# Nanobody loops against a DUF3788 domain protein

The target was a DUF3788 domain-containing protein: MTTEYQRMMDGTHAPDEQEIADFIGKPANDAWTKLRQFLKENYDIVPEMIFDKKHGWDIRYRKSGKTLVTLTPEKGAVRVLIVLGKEESEKALSMRNELSTKMYELIKNTKQLHDGRWLWIRLFHTKDAEDIEKLLPIKRKPKKTKT

The starting nanobody, numbered straight along its chain: QVQLVESGGGLVQAGDSLRLSCAASGRGFSDYTMGWFRQALGKEREFVAVITPGFGIAYYTDSVKGRFTISRDNAKNTVYLQMNSLKPEDTAVYYCARTSRPRVRNVTDISNYGYWGQGTQVTVSS

Predicted structure:
Amino acid sequence: MTTEYQRMMDGTHAPDEQEIADFIGKPANDAWTKLRQFLKENYDIVPEMIFDKKHGWDIRYRKSGKTLVTLTPEKGAVRVLIVLGKEESEKALSMRNELSTKMYELIKNTKQLHDGRWLWIRLFHTKDAEDIEKLLPIKRKPKKTKT
Amino acid sequence: QVQLVESGGGLVQAGDSLRLSCAASGRGFSDYTMGWFRQALGKEREFVAVITPGFGIAYYTDSVKGRFTISRDNAKNTVYLQMNSLKPEDTAVYYCARTSRPRVRNVTDISNYGYWGQGTQVTVSS
Repeated sequence: MTTEYQRMMDGTHAPDEQEIADFIGKPANDAWTKLRQFLKENYDIVPEMIFDKKHGWDIRYRKSGKTLVTLTPEKGAVRVLIVLGKEESEKALSMRNELSTKMYELIKNTKQLHDGRWLWIRLFHTKDAEDIEKLLPIKRKPKKTKT
Repeated sequence: QVQLVESGGGLVQAGDSLRLSCAASGRGFSDYTMGWFRQALGKEREFVAVITPGFGIAYYTDSVKGRFTISRDNAKNTVYLQMNSLKPEDTAVYYCARTSRPRVRNVTDISNYGYWGQGTQVTVSS
């Protein structure tokens, strides 16, 4: 059974934070909020709003020419793109006991291409964000919180 | 009363970098979208970059994407624009602005911005 995922496709109207959360809807918008909080707390990166005519609005975390993660609001879900380089993939595959079985199998079964291993992950609930939070440090060391 | 004061403008050569700052006074800085607009001689004031409150999302006009970075420091009531790889067409008066209300739609629409700084001149020579 094929499920079509609606995306924010009006390139003439950049959505704000509330519009994004409303479009995603409960319970997935809790996963969105959890992941956005994790990113703010652990990385000094302000994401940018990017429109793609084919895929809609994306929220991209990119710094110094390197993309950490890209988030795509969908109705009922958050789609997460993480692209792992070869060395990053080796580190991720060594994390069998730290990642969910679902995430480990996704990584294992995703082909390593010339331009990376492209992991497309959908979050539906807050628990789904936990694997993302464990993978991101492989790509970029988290900052230390100062008080 | 909201006051916005820009600094950091100047004369530079193409390819150089500049960092603009905007100090805001008044209550509730962290609740508002802040941003930068620019006006070149003989042209309308145009959107450059804005940053939403909370977790924060940056929005950029196409001509500056990849070269300019907006950020904010809520503890200092300050918004910044890091401008790298400057081009002669970036020459303009740059204005700091804040939205009239905390929750606005169309954050890149200049009509939503009710508070403005005096502007700071950026001139990029070839």

Every structure and every change in binding described here was computed by a predictive model; none was measured in a laboratory.

## The second loop, CDR2

The first mutation was phenylalanine 55 to lysine, made in the starting design, which served as the first baseline. Phe55 sits in CDR2, where its ring lay against the target's Thr33, Arg36, Gln37 and Lys40. Binding to the target under this mutation was predicted to be severely impaired, and the baseline stayed as it was. The model could not settle on a placement for the variant, so no new contacts could be read. A likely reason is charge: lysine is positive, as are the target's Arg36 and Lys40, and it gives up the aromatic surface.

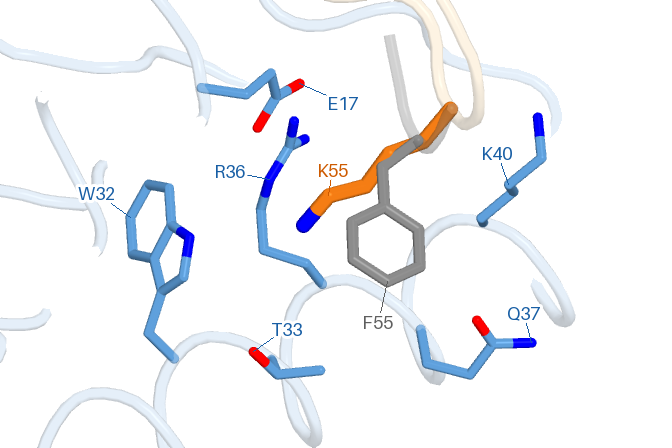
Phenylalanine 55 to lysine laid onto the earlier design's pose, with the old side chain gray, the new one orange and target residues including Glu17, Arg36 and Lys40 blue. Dashes in these pictures mark polar contacts in a single prediction; some don't hold up in repeat predictions, and the text doesn't count them.

The next design joined two CDR2 mutations, proline 53 to glycine and glycine 56 to asparagine. Pro53 had no steady contact with the target, while Gly56 made a hydrogen bond from its backbone to the target's Arg36. Regarding the target, this double variant was predicted to be a much worse binder than the baseline, which was kept. Its position on the target was too uncertain to interpret. The mutations came together, so neither could be blamed, and the contacts offered no clear reason.

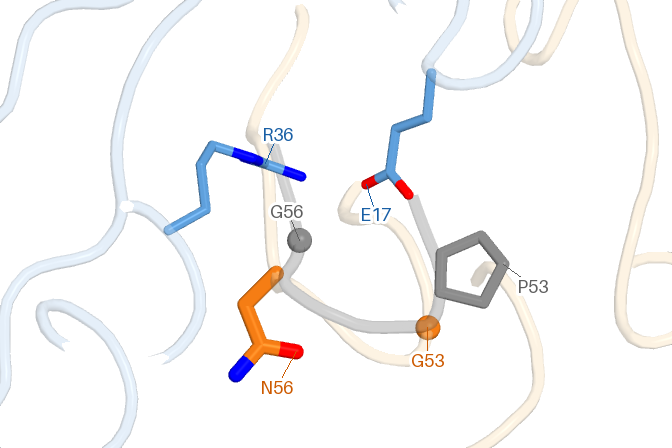
Close-up of proline 53 to glycine and glycine 56 to asparagine, with the target's Glu17 and Arg36.

Another pair reached across two loops: tyrosine 59 to arginine in CDR2 and asparagine 106 to aspartate in CDR3. Tyr59 rested on the target's Ala14 and Met49, and its side chain hydrogen-bonded to the backbone of Pro15. Asn106 hydrogen-bonded to the target's His13. Within the binder, the paired change was predicted to decrease affinity for the target greatly, and it was not carried forward. Again no dependable arrangement emerged. Arginine may have been a poor substitute for an aromatic ring beside nonpolar Ala14 and Met49, but the share owed to aspartate 106 was unknown.

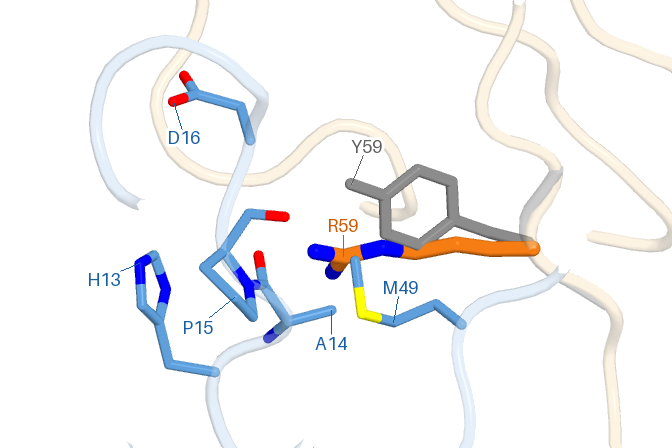
Tyrosine 59 to arginine laid onto the earlier design's pose, near the target's His13, Ala14, Pro15, Asp16 and Met49.

Phenylalanine 55 to lysine then returned, this time with isoleucine 57 to alanine. Phe55 had the contacts already described; Ile57, also in CDR2, lay against the target's Glu17, Arg36 and Met49. Binding to the target under the two mutations was predicted to be severely impaired, leaving the baseline in place. The model gave no trustworthy pose. Since lysine 55 alone had already been predicted to do as much harm, this design said little about alanine 57, although the smaller side chain would offer less surface to the target.

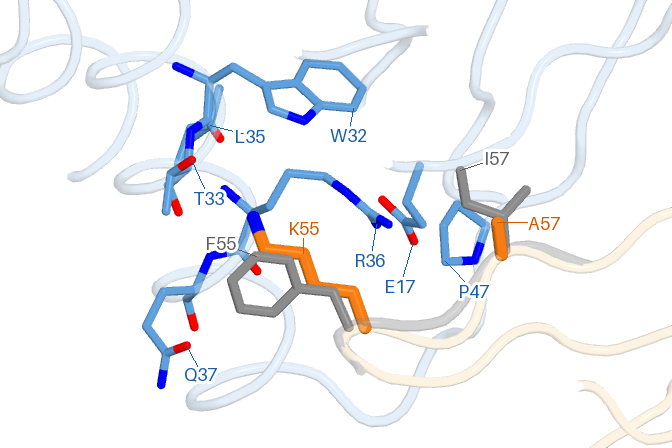
Isoleucine 57 to alanine and phenylalanine 55 to lysine laid onto the earlier design's pose, near target residues including Glu17, Arg36 and Pro47.

The following design carried alanine 58 to glycine and tyrosine 59 to tryptophan, neighbors in CDR2. Ala58 paired backbone to backbone with the target's Pro47 and Met49, and Tyr59 touched Ala14 and Met49 while hydrogen-bonding to the backbone of Pro15. Regarding the target, this variant was predicted to be a far worse binder than the baseline, which did not change. The predicted placement was unreliable, so the fate of those hydrogen bonds could not be followed. Tryptophan is bulkier than tyrosine and may have fitted less well, but glycine 58 could equally have been responsible.

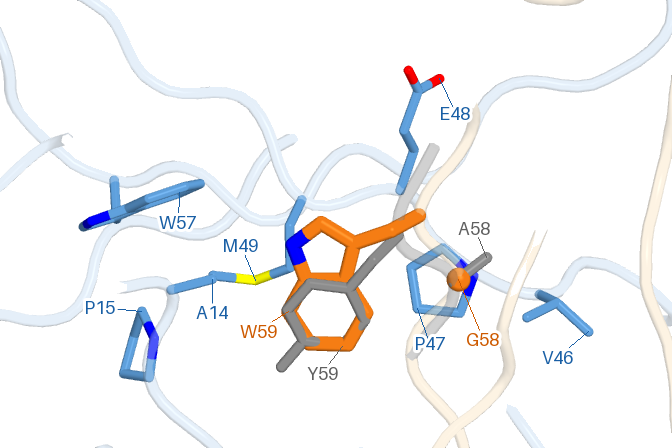
Close-up of tyrosine 59 to tryptophan and alanine 58 to glycine, with target residues including Ala14, Pro15, Pro47, Met49 and Trp57.

Tryptophan 59 was tried again, now alongside phenylalanine 55 to proline. The residues replaced were Phe55, with its broad contact on Thr33, Arg36, Gln37 and Lys40 of the target, and Tyr59, with its contacts at Ala14, Pro15 and Met49. Within the binder, the combined change was predicted to lower affinity for the target sharply, so the baseline remained. No interface could be read with any confidence. Proline is smaller than phenylalanine and has no aromatic ring, which may have cost contact at position 55, but the effect of tryptophan 59 was still not isolated.

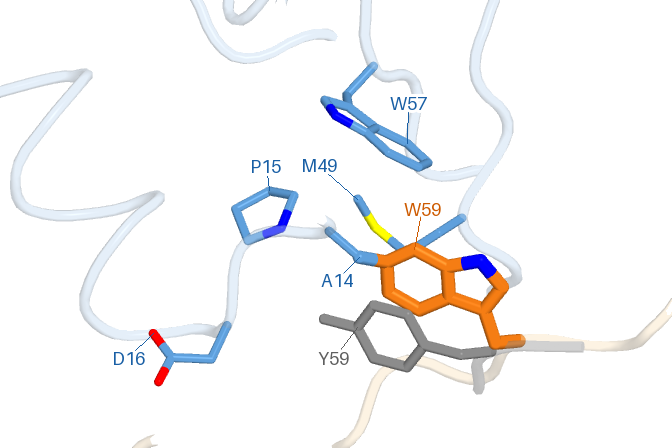
Close-up of tyrosine 59 to tryptophan, with the target's Ala14, Pro15, Asp16, Met49 and Trp57.

Threonine 52 to lysine was a single mutation, also in CDR2. Thr52 only grazed the target's Glu17. Binding to the target under this mutation was predicted to be severely impaired, and threonine was retained. The model found no stable position for the variant. The contacts did not explain this: a positive lysine near a negative glutamate might have been expected to help. Perhaps the longer side chain did not fit.

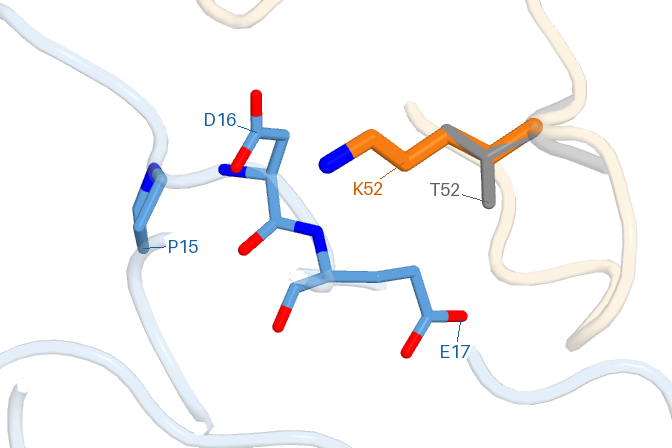
Threonine 52 to lysine laid onto the earlier design's pose, near the target's Pro15, Asp16 and Glu17.

Glycine 56 to tyrosine placed a large aromatic side chain where there had been none. Gly56 offered only its backbone hydrogen bond to the target's Arg36. Regarding the target, the variant was predicted to be about as good a binder as the baseline, which was nevertheless kept. Tyr56 held on to the bond to Arg36 and added contact with the target's Val46. Nearby, Gly54 gained a backbone hydrogen bond to Lys40 and Phe55 reached Glu17, while the binder's Arg105 lost its packing against Glu19. These gains and losses may simply have balanced out.

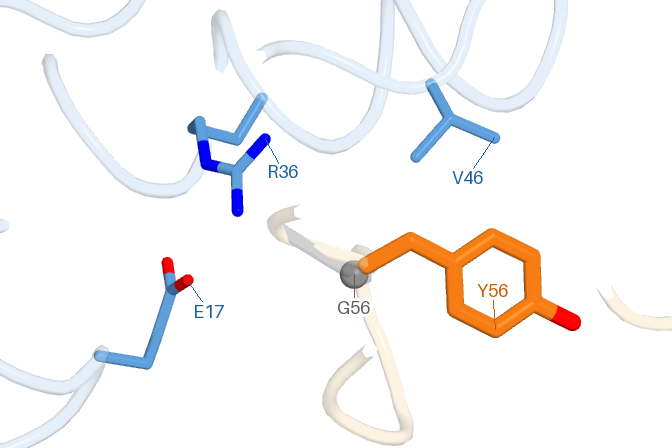
Close-up of glycine 56 to tyrosine, with the target's Glu17, Arg36 and Val46.

## Where CDR2 and CDR3 share the surface

The next design combined alanine 58 to lysine in CDR2 with valine 107 to asparagine in CDR3. Ala58 supplied the backbone pairing with the target's Pro47 and Met49; Val107 made only slight contact with Asp16. Within the binder, these changes were predicted to reduce affinity for the target greatly, and neither was carried forward. The variant had no reliable pose. A long, charged lysine may have been hard to accommodate where a small alanine had been, though asparagine 107 could not be cleared.

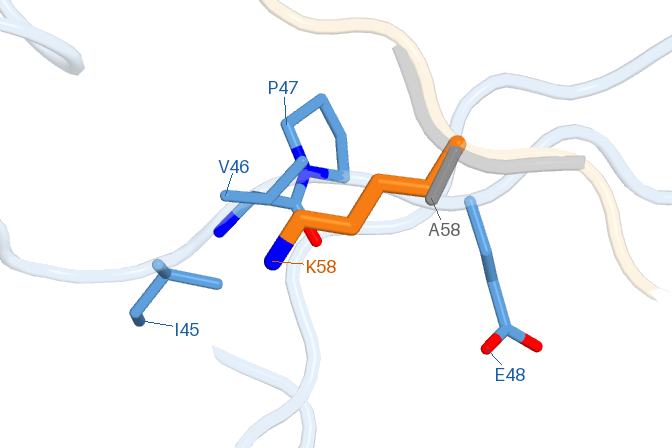
Alanine 58 to lysine laid onto the earlier design's pose, near the target's Ile45, Val46, Pro47 and Glu48.

Isoleucine 51 to lysine came alone. Ile51, at the start of CDR2, rested on the target's Val46. Binding to the target under this mutation was predicted to be severely impaired, so isoleucine stayed in the baseline. The model lost its grip on how the two proteins met. The likely reason was polarity: a charged side chain is a poor partner for a nonpolar valine.

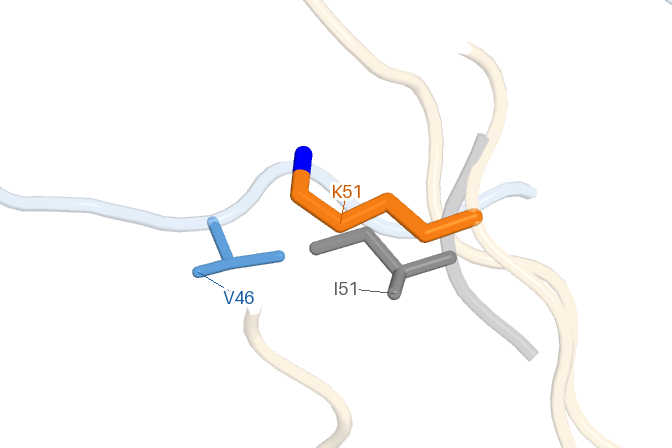
Close-up of isoleucine 51 to lysine, with the target's Val46.

Asparagine 106 to isoleucine tested the CDR3 position on its own. Asn106 hydrogen-bonded to the target's His13. Regarding the target, the variant was predicted to be a much worse binder than the baseline, which was unchanged. Its predicted position was not firm enough to show replacement contacts. Isoleucine's side chain cannot form hydrogen bonds, so the loss of the link to His13 was a plausible cause.

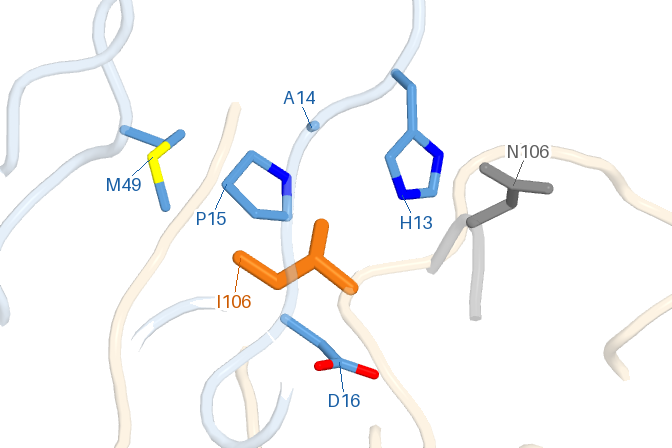
Asparagine 106 to isoleucine laid onto the earlier design's pose, near the target's His13, Ala14, Pro15, Asp16 and Met49.

Tyrosine 59 to leucine returned to CDR2 with a single mutation. Tyr59 touched the target's Ala14 and Met49 and hydrogen-bonded to the backbone of Pro15. Within the binder, this change was predicted to increase affinity for the target, and the leucine design became the new baseline. Leu59 lay against Met49 and Trp57, where a nonpolar side chain probably suited its surroundings. The binder's Ile57 also gained contact with the target's Pro47 and Ile59, and Arg103 with Gln18. There were costs: Ile51 lost Val46, and Arg105 lost both its packing and its salt bridge with Glu19.

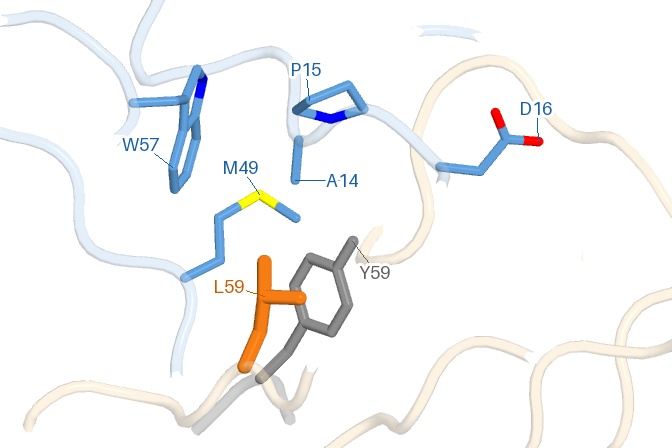
Close-up of tyrosine 59 to leucine, with the target's Ala14, Pro15, Asp16, Met49 and Trp57.

From that baseline, valine 104 was changed to glutamine in CDR3. Val104 made a backbone hydrogen bond to the target's Asp16. Binding to the target under this mutation was predicted to be impaired, and valine was kept. Gln104 merely brushed Asp16, without the backbone bond. Ile51 regained Val46 and Arg105 regained Glu19, but Ile57 lost Glu17 and Asn106 lost a hydrogen bond to the backbone of Thr12. Arg105 exchanged its backbone hydrogen bond to His13 for one from its side chain. The lost hydrogen bonds probably outweighed the new contacts.

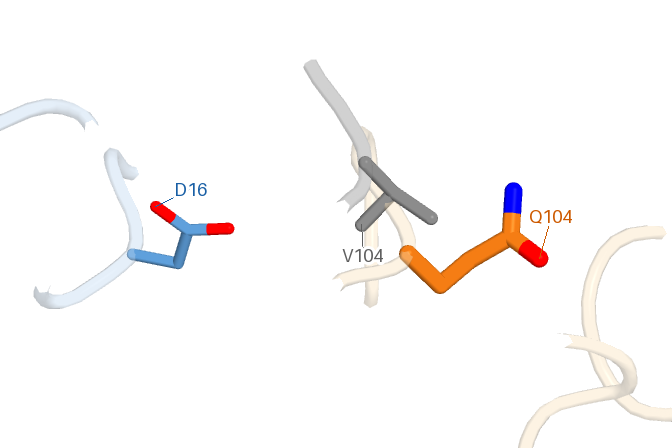
Close-up of valine 104 to glutamine, with the target's Asp16.

The next design paired leucine 59 to tyrosine, restoring the original CDR2 residue, with proline 102 to threonine in CDR3. Leu59 covered the target's Met49 and Trp57, while Pro102 was only marginally in touch with Asp16. Regarding the target, the double variant was predicted to be a better binder than the baseline, and it took over that role. Tyr59 again reached Ala14, Pro15 and Met49 and hydrogen-bonded to the backbone of Pro15. Ile57 lost Pro47 and Ile59, and Arg105 lost its backbone bond to His13.

This design differed from the starting one only by threonine 102. Because it ranked above the leucine design, which had itself ranked above the start, threonine 102 was predicted to help when tyrosine was at 59. Thr102 made no steady contact with the target, so the contacts did not explain why.

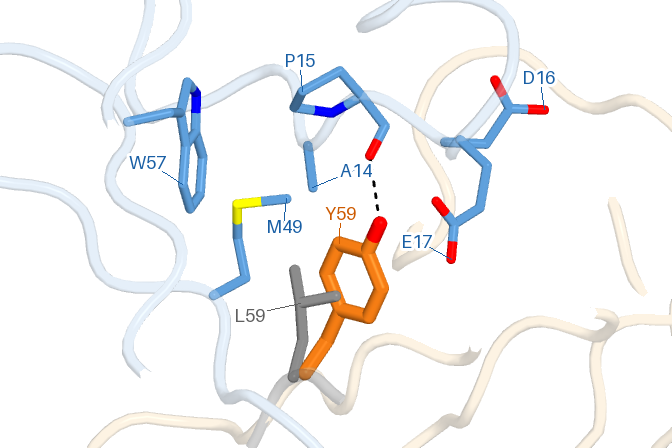
Close-up of leucine 59 to tyrosine, with the target's Ala14, Pro15, Asp16, Glu17, Met49 and Trp57.

## CDR2 from position 53 to 58

Phenylalanine 55 to glycine removed a whole side chain from CDR2, one that had covered the target's Thr33, Arg36, Gln37 and Lys40. Within the binder, the change was predicted to decrease affinity for the target, and Phe55 remained in the baseline. Gly55 was left with a passing contact at Val46. Neighboring Gly56 lost its backbone hydrogen bonds to Glu17 and Arg36, while Ile57 gained Pro47. The lost side-chain surface was the likely main cost.

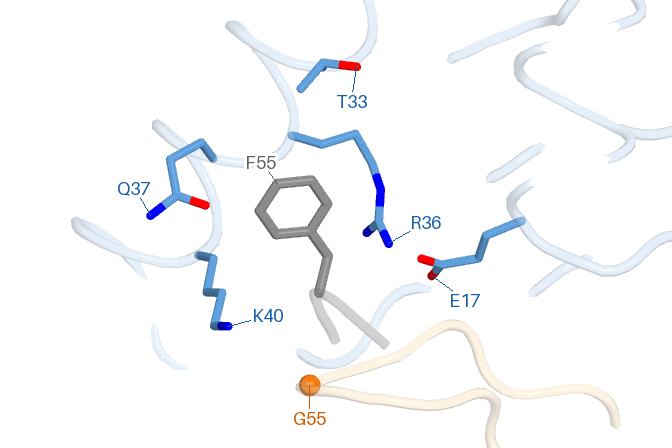
Close-up of phenylalanine 55 to glycine, with the target's Glu17, Thr33, Arg36, Gln37 and Lys40.

Proline 53 to glycine was now made without a partner. In this baseline Pro53 was at the fringe of the interface, just meeting the target's Glu17. Binding to the target under this mutation was predicted to be improved, and glycine 53 was carried into a new baseline. Gly53 itself had the same slight contact with Glu17. The differences were in its neighbors: Ile57 gained a backbone hydrogen bond to Glu17 and contact with Pro47, and Tyr59 gained Trp57. Glycine is more flexible than proline, which may have let the loop settle more closely. The result also shifted suspicion for the earlier failed pair toward asparagine 56, though the baselines differed.

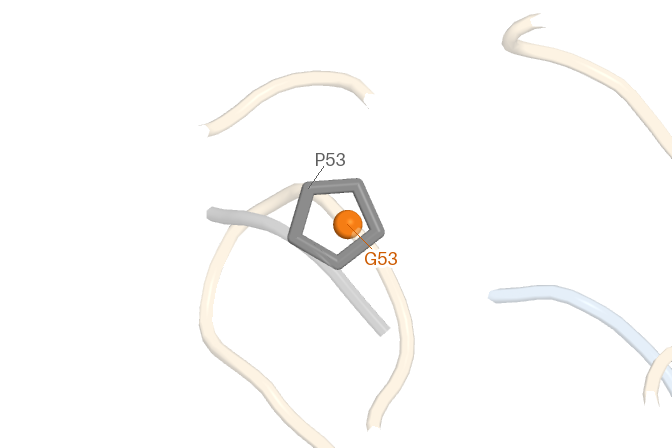
Close-up of proline 53 to glycine, with no target residue near enough to be drawn.

Alanine 58 to valine was a modest increase in size. Ala58 paired through its backbone with the target's Pro47 and Met49. Regarding the target, the variant was predicted to be a worse binder than the baseline, so alanine stayed. Val58 preserved the backbone pairing and even gained contact with Glu48. However, Ile51 lost Val46 and Ile57 lost Pro47. The extra bulk may have disturbed these neighbors.

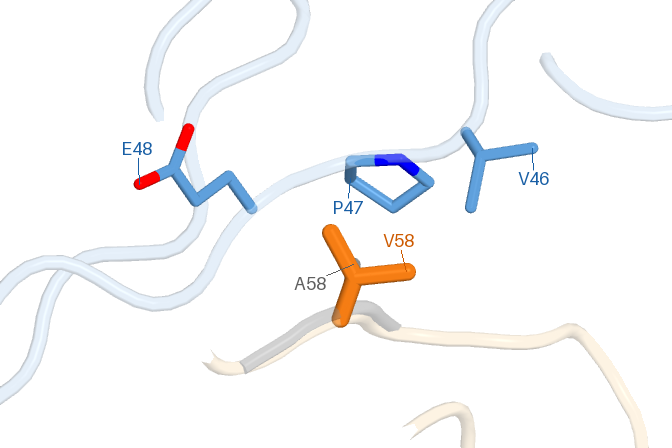
Close-up of alanine 58 to valine, with the target's Val46, Pro47 and Glu48.

Phenylalanine 55 to leucine replaced the ring with a smaller nonpolar side chain. Phe55 covered the target's Thr33, Arg36, Gln37 and Lys40, and its backbone hydrogen-bonded to Glu17 and Lys40. Within the binder, the change was predicted to leave affinity for the target about the same, and the baseline kept its phenylalanine. Leu55 retained both backbone bonds and every side-chain contact except Thr33. Its nonpolar bulk was probably enough to do most of the ring's work.

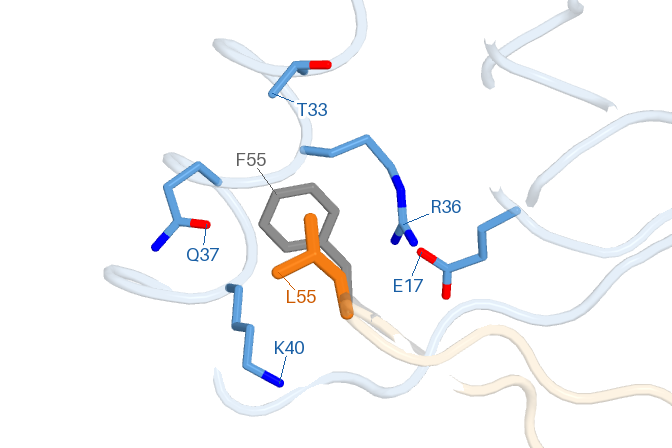
Close-up of phenylalanine 55 to leucine, with the target's Glu17, Thr33, Arg36, Gln37 and Lys40.

The best design overall was therefore the one with glycine 53 and threonine 102, predicted to bind much better than the starting nanobody: QVQLVESGGGLVQAGDSLRLSCAASGRGFSDYTMGWFRQALGKEREFVAVITGGFGIAYYTDSVKGRFTISRDNAKNTVYLQMNSLKPEDTAVYYCARTSRTRVRNVTDISNYGYWGQGTQVTVSS

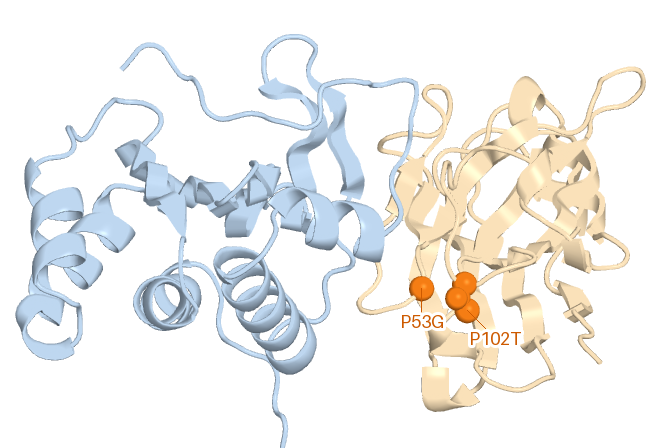
The whole final complex, with the target pale blue, the binder pale orange and the side chains that differ from the start shown as orange spheres.

## What this target favors in a binder

The predictions favored a CDR2 that meets the target with nonpolar side chains and an orderly backbone. Position 55 called for a sizable nonpolar residue: phenylalanine and leucine were nearly equal, glycine was worse and lysine much worse. Proline failed there only in company with tryptophan 59. Isoleucine suited position 51, beside the target's Val46, where lysine was strongly disfavored. Isoleucine 57 made many contacts, but its replacement was never tested alone.

At position 59, tyrosine and leucine both worked, one adding a hydrogen bond to the backbone of Pro15 and the other relying on nonpolar contact. Arginine and tryptophan appeared only in failed combinations, so the case against them remained unsettled. Position 58 favored small alanine, whose backbone paired with the target's Pro47 and Met49; valine was worse, while glycine and lysine were never isolated. Threonine was preferred to lysine at 52, despite the nearby Glu17. Position 56 accepted tyrosine as readily as glycine, and glycine at 53 was favored in the later baseline.

In CDR3, the predictions favored asparagine at 106, where it could hydrogen-bond with the target, and valine at 104, whose backbone bonded to Asp16. Threonine at 102 appeared helpful without an evident contact to explain it. Arg103 formed salt bridges with the target's Asp16 and Asp22 in the final model, which makes it sensible to keep, although it was never varied.

The clearest things to avoid were lysine at 51, 52 or 55, the loss of side-chain bulk at 55, and added bulk at 58. Proximity to an acidic target residue was not, by itself, a good enough reason to add a positive charge.